User: What surface does this binder cover on its target, a DUF4873 domain-containing protein from Streptomyces? It is a minibinder of 72 residues.

Target sequence: MTTYQGPVTVVADDVDVTMQADLSVAKEGHWGGRLSDYEDADMFKVLASDSALMRLPDGKQGRFVLEGKLAPGQTAMGVLGSGPAPF

Starting binder: SKEVTEKAVKALAENFAEISDYYLQMLAGELTEQQVIEKTEPVVRGTFPGLSLLELKQIVAVIMIILKKLYR

Predicted starting complex, target first:
């Protein structure tokens, strides 16, 4: 099981910000996890966009969508990755 | 537009507890979509006094899109 814990750059339309990620790859190659250390406004911009990209410090990239519910006081959002894991 | 999206994001971020509660009441069958829109409009107008009716409707529509994606 491959994991990545650390910073990522999230890019979507008008958003280009660093967040913290806790990511993993399942046996079938599906990848995902959680994003944290974000401002709510940046996440709402990502949700308003049609696509989102994350870039790891080594330059590898992956497409993703946000999943799960953001409630007041919640500090993390789920990530569902598309294509090969960027880690 | 970009300006409408930025205002929608700001209004939602500043008022997330209240606006998300209206939306969750809709998902629970307690409010209609139109009722959520009508309850959200004065919150947006409080954040941005002086909006035209068209601007207000556009901003609330973007808020509803964001909430739909968030709670899908």
């Amino acid at each position: 099981m491959t994991t990545y814990q650390g910073p990522v750059t999230v890019v979507a339309d008008d958003v280009d910000v660093t967040m913290q990620a806790d990511l993993s790859v399942a046996k079938e190659g599906h990848w995902g996890g959680r994003l944290s250390d974000y401002e709510d406004a940046d996440m709402f911009k990502v949700l308003a966009s049609d696509s989102a990209l994350m870039r790891l410090p080594d330059g590898k990239q992956g497409r993703f969508v946000l999943e799960g519910k953001l409630a007041p006081g919640q500090t993390a959002m789920g990530v569902l990755g598309s294509g090969p894991a960027p880690f | 537009s970009k300006e409408v999206t930025e205002k929608a994001v700001k209004a939602l971020a500043e008022n997330f507890a209240e606006i998300s509660d209206y939306y969750l009441q809709m998902l629970a069958g307690e409010l209609t979509e139109q009722q959520v829109i009508e309850k959200t409009e004065p919150v947006v107008r409080g954040t941005f006094p002086g909006l035209s009716l068209l601007e207000l409707k556009q901003i609330v529509a973007v808020i509803m899109i964001i909430l739909k994606k968030l709670y899908r």

Advisor: It covers a largely hydrophobic patch around the target helix bearing Ala41, Phe44, Leu47 and Ala48, extending to target Leu70, Pro72 and Met77. The binder's first helix meets it with Val9, Leu12, Ala13 and Phe16, and its third with Ile66, Lys69, Leu70 and Tyr71. Both chains happen to have a Lys69 and a Leu70. All structures and effects on binding here are a prediction model's plausible estimates, not measurements.

User: If the binder takes L70I, is that worth keeping?

Advisor: No, predicted binding declines. Binder Leu70 rests against target Leu47, Leu70 and Met77, whereas the isoleucine variant has no reliable bound arrangement. Isoleucine is similarly hydrophobic but branches closer to the backbone, so shape may be the problem.

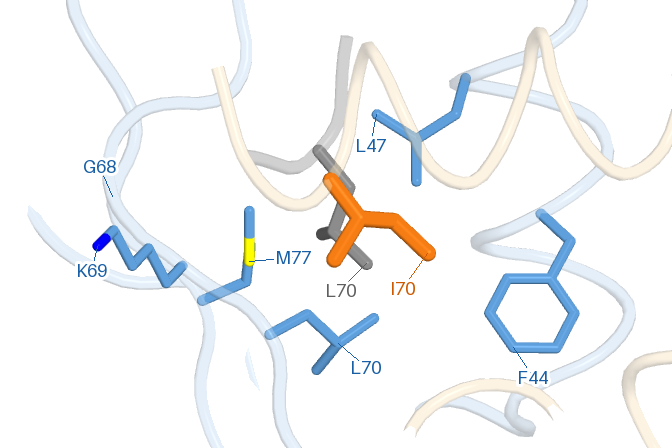
L70I near target Leu47, Leu70 and Met77, with the old side chain gray, the new one orange and target residues blue. In every panel, a dashed line is a polar contact in that particular model; only those that persist from model to model count as bonds in the text.

User: Is binding stronger or weaker with K69L?

Advisor: Much weaker, by prediction. Binder Lys69 lies against target Leu47 and hydrogen-bonds to the backbone of target Leu47 and Ser49. A leucine side chain cannot make those bonds, which may be why this variant's placement becomes uncertain.

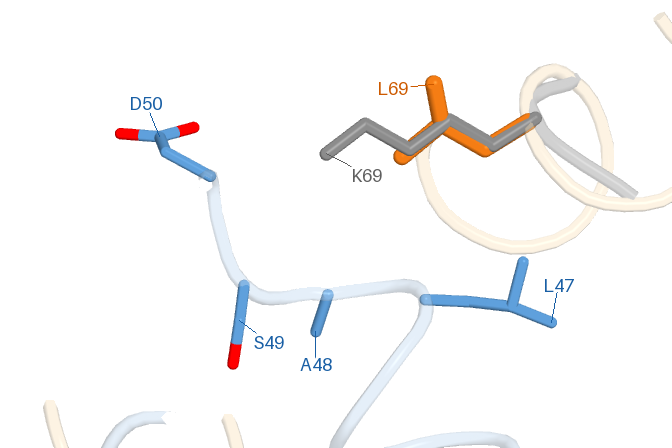
K69L laid onto the earlier design's pose, beside target Leu47, Ala48 and Ser49.

User: Consider L12V. Does it raise, lower or preserve binding?

Advisor: It lowers predicted binding. Leu12, on the binder's first helix, touches the ring of target Phe44. With valine the model cannot place the binder confidently, perhaps because the shorter side chain fits the ring less well.

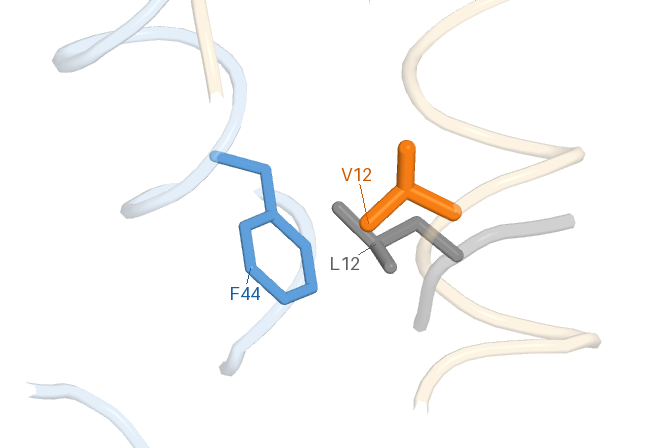
L12V beside target Phe44.

User: Would the binder hold on more firmly with L70M?

Advisor: No, about as firmly as before in the model. Methionine keeps the contacts with target Leu47 and Leu70 and trades Met77 for Phe44, while binder Phe16 gains contact with target Asp40. A flexible hydrophobic chain seems an adequate substitute here, but leucine stays.

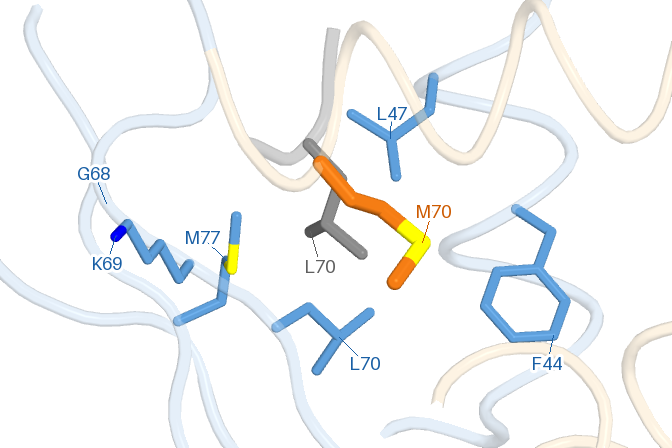
L70M among target Phe44, Leu47, Leu70 and Met77.

User: How would you characterise the effect of V9E?

Advisor: Very unfavourable: predicted binding suffers badly. Binder Val9 nestles among target Ala41, Phe44 and Lys45, and no dependable complex emerges with glutamate. Pairing with that lysine is conceivable, but a longer, charged side chain probably suits this snug site poorly.

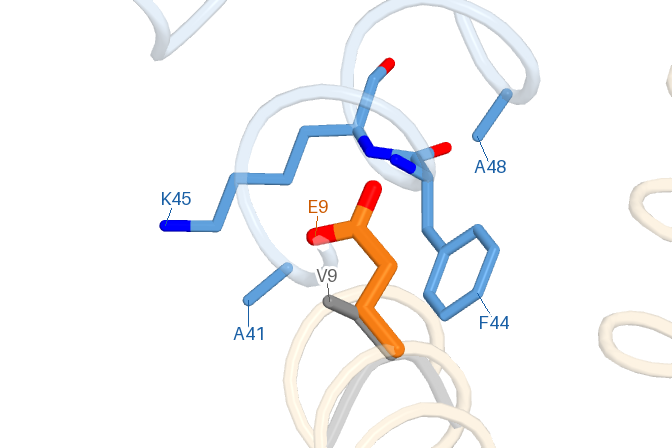
V9E laid onto the earlier design's pose, with target Ala41, Phe44 and Lys45.

User: Would L12Y be worth adopting?

Advisor: No, computed binding declines sharply. The leucine's contact with target Phe44 gives way to an uncertain pose. Aromatic rings can stack, but only with suitable room and orientation, which tyrosine may lack here.

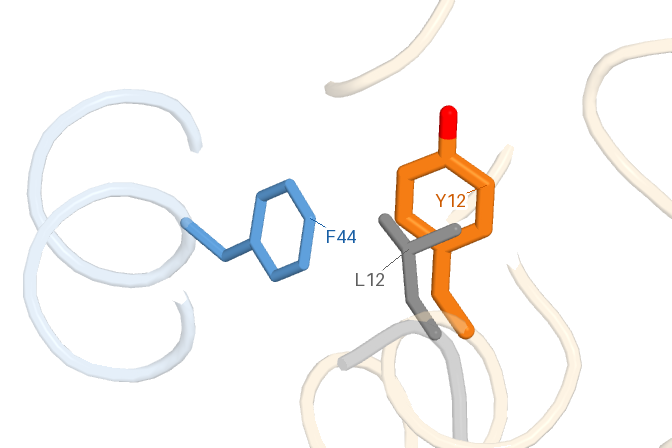
L12Y next to target Phe44.

User: Which word fits binding with I66L, stronger or weaker?

Advisor: Weaker, and the predicted loss is large. Ile66, on the binder's third helix, fits against target Phe44, Leu47 and Ala48, while the leucine variant finds no convincing placement. These side chains are isomers, so the site appears sensitive to where the branch falls.

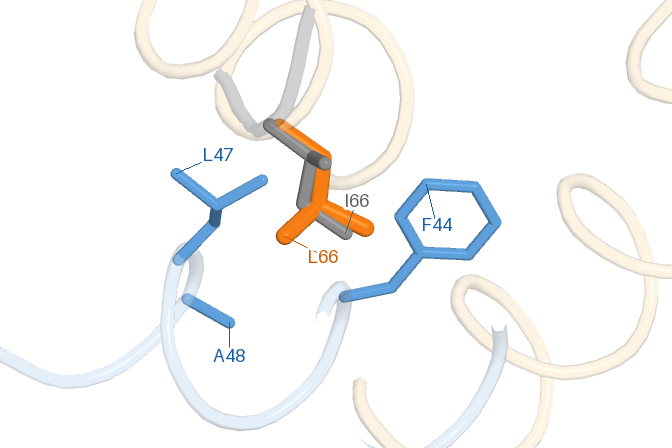
I66L overlaid on the earlier design's pose, with target Phe44, Leu47 and Ala48.

User: Does L12I raise, lower or preserve binding?

Advisor: It lowers expected binding greatly. Leucine meets target Phe44, but with isoleucine the complex is too uncertain to read. Since isoleucine has leucine's volume, small size alone is unlikely to explain the earlier valine result.

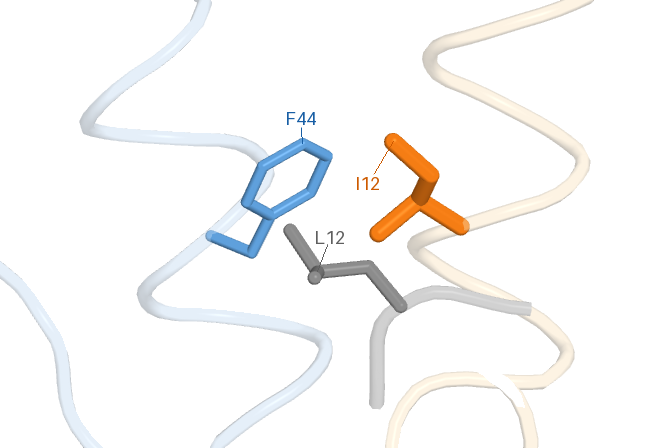
L12I beside target Phe44.

User: Would V9W give a firmer hold?

Advisor: No, the modelled hold is far less firm. Valine's fit against target Ala41, Phe44 and Lys45 is replaced by no trustworthy arrangement. Tryptophan is probably too bulky for a position so close to the target helix.

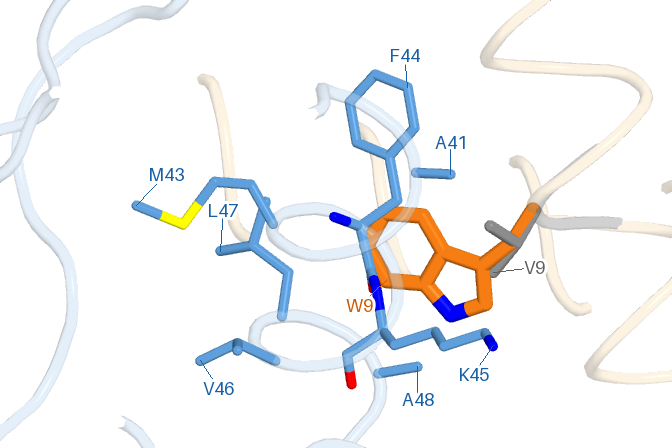
V9W laid onto the earlier design's pose, near target Ala41, Phe44, Lys45 and Ala48.

User: Characterise the effect of Y71D.

Advisor: Neutral: predicted binding is about the same. Binder Tyr71 leans on target Lys69 and hydrogen-bonds to the backbone of target Leu70, whereas aspartate only grazes target Gly68. Those tyrosine contacts apparently add little, though with nothing gained, tyrosine stays.

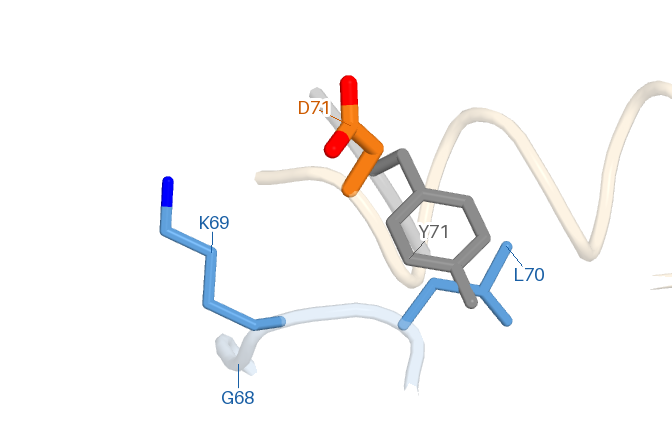
Y71D with target Gly68, Lys69 and Leu70.

User: Is V9M a mutation to keep?

Advisor: No, predicted binding falls steeply. The model gives no clear pose to replace valine's seat on the target helix. Methionine is hydrophobic and flexible, so its loss, alongside those with glutamate and tryptophan, suggests that binder position 9 has little spare room.

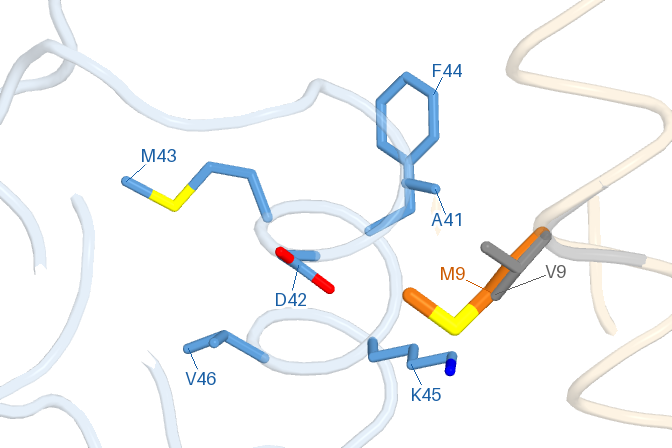
V9M overlaid on the earlier design's pose, with target Ala41, Phe44 and Lys45.

User: Stronger or weaker with L12R?

Advisor: Far weaker in the prediction, so the starting sequence is still the best design so far. Arginine puts a long, charged side chain where leucine meets target Phe44, and the binder's position becomes unreliable. It presumably cannot reproduce that close nonpolar fit.

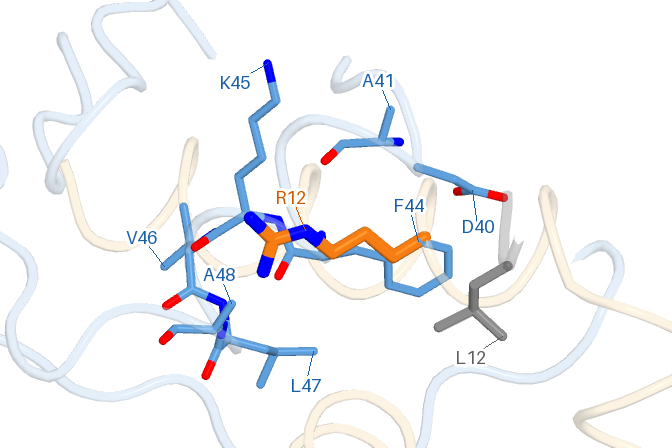
L12R laid onto the earlier design's pose, near target Asp40, Phe44 and Leu47.

User: Consider R72N. What does it do to binding?

Advisor: It raises predicted binding, making this the best design so far. Arg72, at the binder's tail, has no consistent target partner, whereas asparagine hydrogen-bonds to the backbone of target Glu67, in a strand. The short amide may anchor an otherwise loose end.

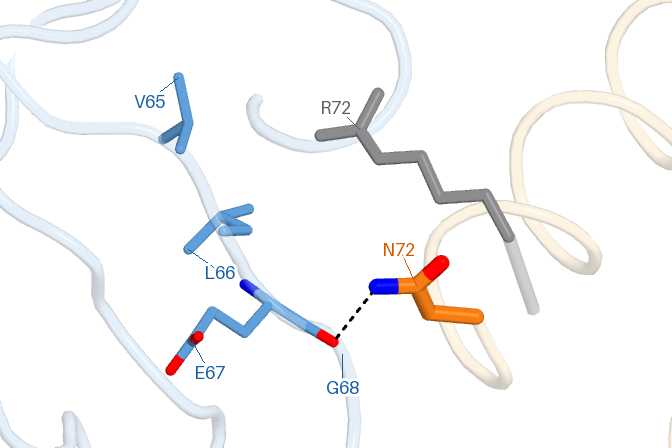
R72N alongside target Leu66, Glu67 and Gly68.

User: With that carried forward, would F16K make the hold firmer?

Advisor: Yes, firmer in the model, and it joins R72N in the best design so far. Just before this mutation, binder Phe16 touches only target Phe44. Lysine keeps that contact and also reaches target Asp40, forming a salt bridge. Its hydrocarbon stem plausibly serves the ring while its charged tip serves the acid, outweighing the like charge of target Lys69 nearby.

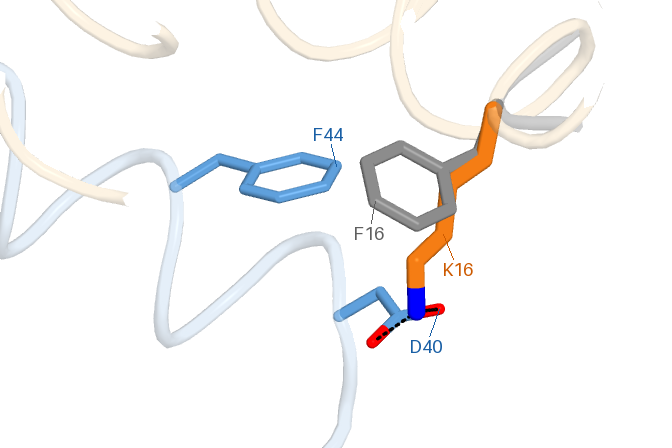
F16K with target Asp40 and Phe44.

User: What is the effect of L12M on the F16K/R72N design?

Advisor: Strongly unfavourable for predicted binding. Methionine still touches target Phe44, as leucine does. Elsewhere, binder Leu70 and Tyr71 lose contact with target Lys69, binder Lys16 is no longer near that charge, and binder Leu70 gains target Leu70. These shifts do not clearly explain so large a loss.

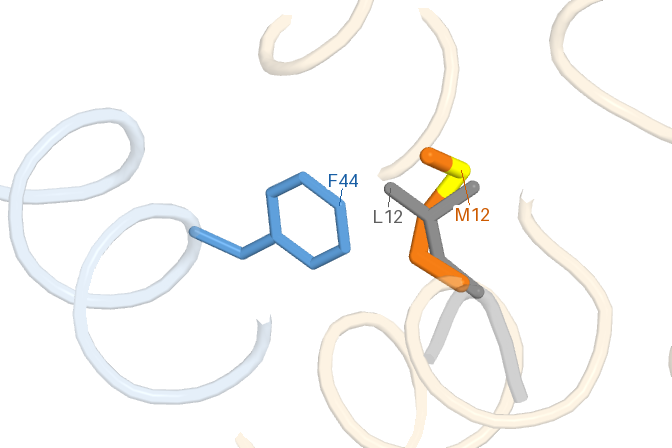
L12M beside target Phe44.

User: If A13T is adopted, is it worth keeping?

Advisor: Yes, computed binding improves, and A13T/F16K/R72N becomes the best design so far. On the binder's first helix, threonine touches target Ala41 and Phe44 just as alanine does. Its extra bulk may fill the space better, though the unchanged partners leave the reason open.

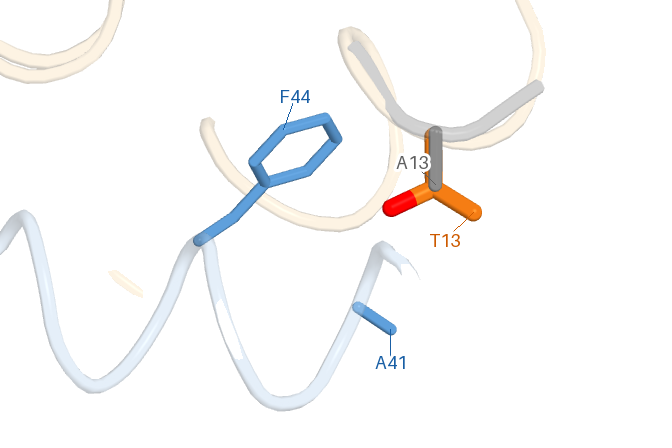
A13T with target Ala41 and Phe44.

User: Does the L12Q variant come out stronger or weaker?

Advisor: Much weaker in predicted binding, with no well-defined complex. Glutamine offers a polar amide where leucine offers hydrocarbon to target Phe44. Taken with the other substitutions here, this suggests that both leucine's shape and its nonpolar character matter.

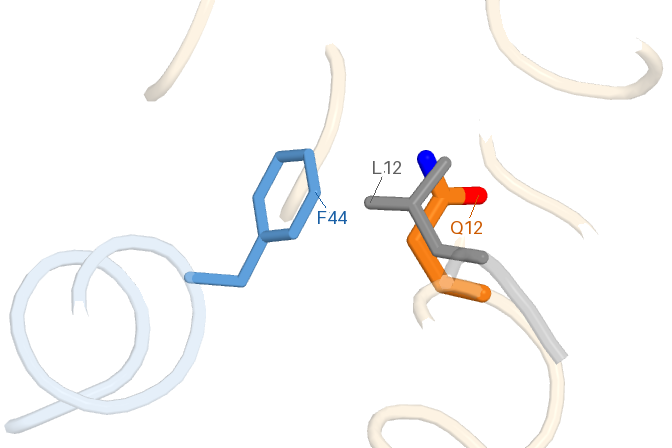
L12Q next to target Phe44.

User: Does L70E raise, lower or preserve binding?

Advisor: It lowers modelled binding. In the best design so far, binder Leu70 touches target Leu47 and Lys69 and shares a backbone hydrogen bond with that lysine. Glutamate keeps these and adds a salt bridge to it, while binder Leu24 gains target Pro72. However, binder Tyr71 and Asn72 lose their packing against target Lys69 and Glu67, respectively. The bridge may not repay those losses and the cost of a charge beside target Leu47.

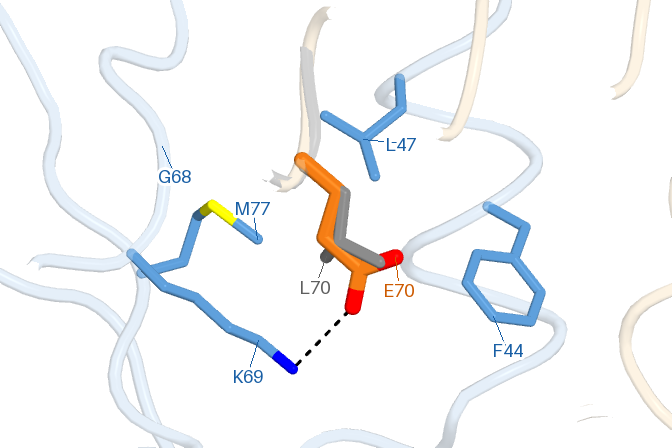
L70E among target Phe44, Leu47, Lys69 and Met77.

User: Would the binder hold more firmly with Q25R?

Advisor: No, the expected hold is about the same, so glutamine stays. Neither side chain at this first-helix position makes lasting contact with the target. Binder Lys2 gains packing against target Asp14, without evident benefit.

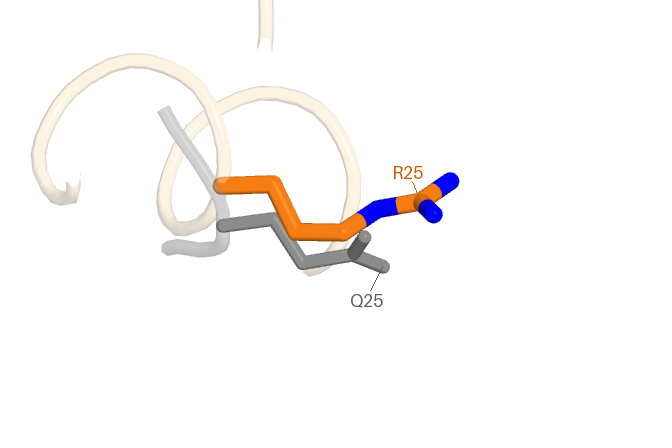
Q25R, with no target residue close enough to be drawn.

User: Which design is best overall?

Advisor: The A13T/F16K/R72N variant, which has a confidently modelled interface and far better predicted binding than the start.

Final binder: SKEVTEKAVKALTENKAEISDYYLQMLAGELTEQQVIEKTEPVVRGTFPGLSLLELKQIVAVIMIILKKLYN

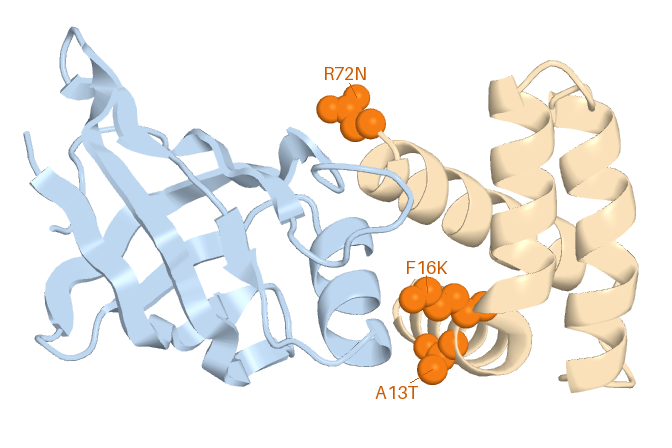
The whole final complex, with the target pale blue, the binder pale orange and the side chains changed by A13T/F16K/R72N as orange spheres.

User: What does this target want from a binder?

Advisor: The predictions favor closely fitted hydrophobic side chains around target Phe44 and Leu47: a compact valine at binder position 9, leucine at 12, isoleucine at 66, and leucine or methionine at 70. Threonine is preferred to alanine at 13.

Around that core, they favor polar groups with a partner in reach: binder Lys16 for target Asp40, binder Lys69 for the backbone of target Leu47 and Ser49, and binder Asn72 for the backbone of target Glu67. Binder positions 25 and 71 look more tolerant, on the evidence of one mutation each.

They argue against larger side chains at binder position 9, replacing leucine at 12, losing lysine's hydrogen bonds at 69, and glutamate at 70 despite its salt bridge. Even swaps between leucine and isoleucine cost predicted binding at 12, 66 and 70, so this surface appears to need the matching shape as well as hydrophobicity.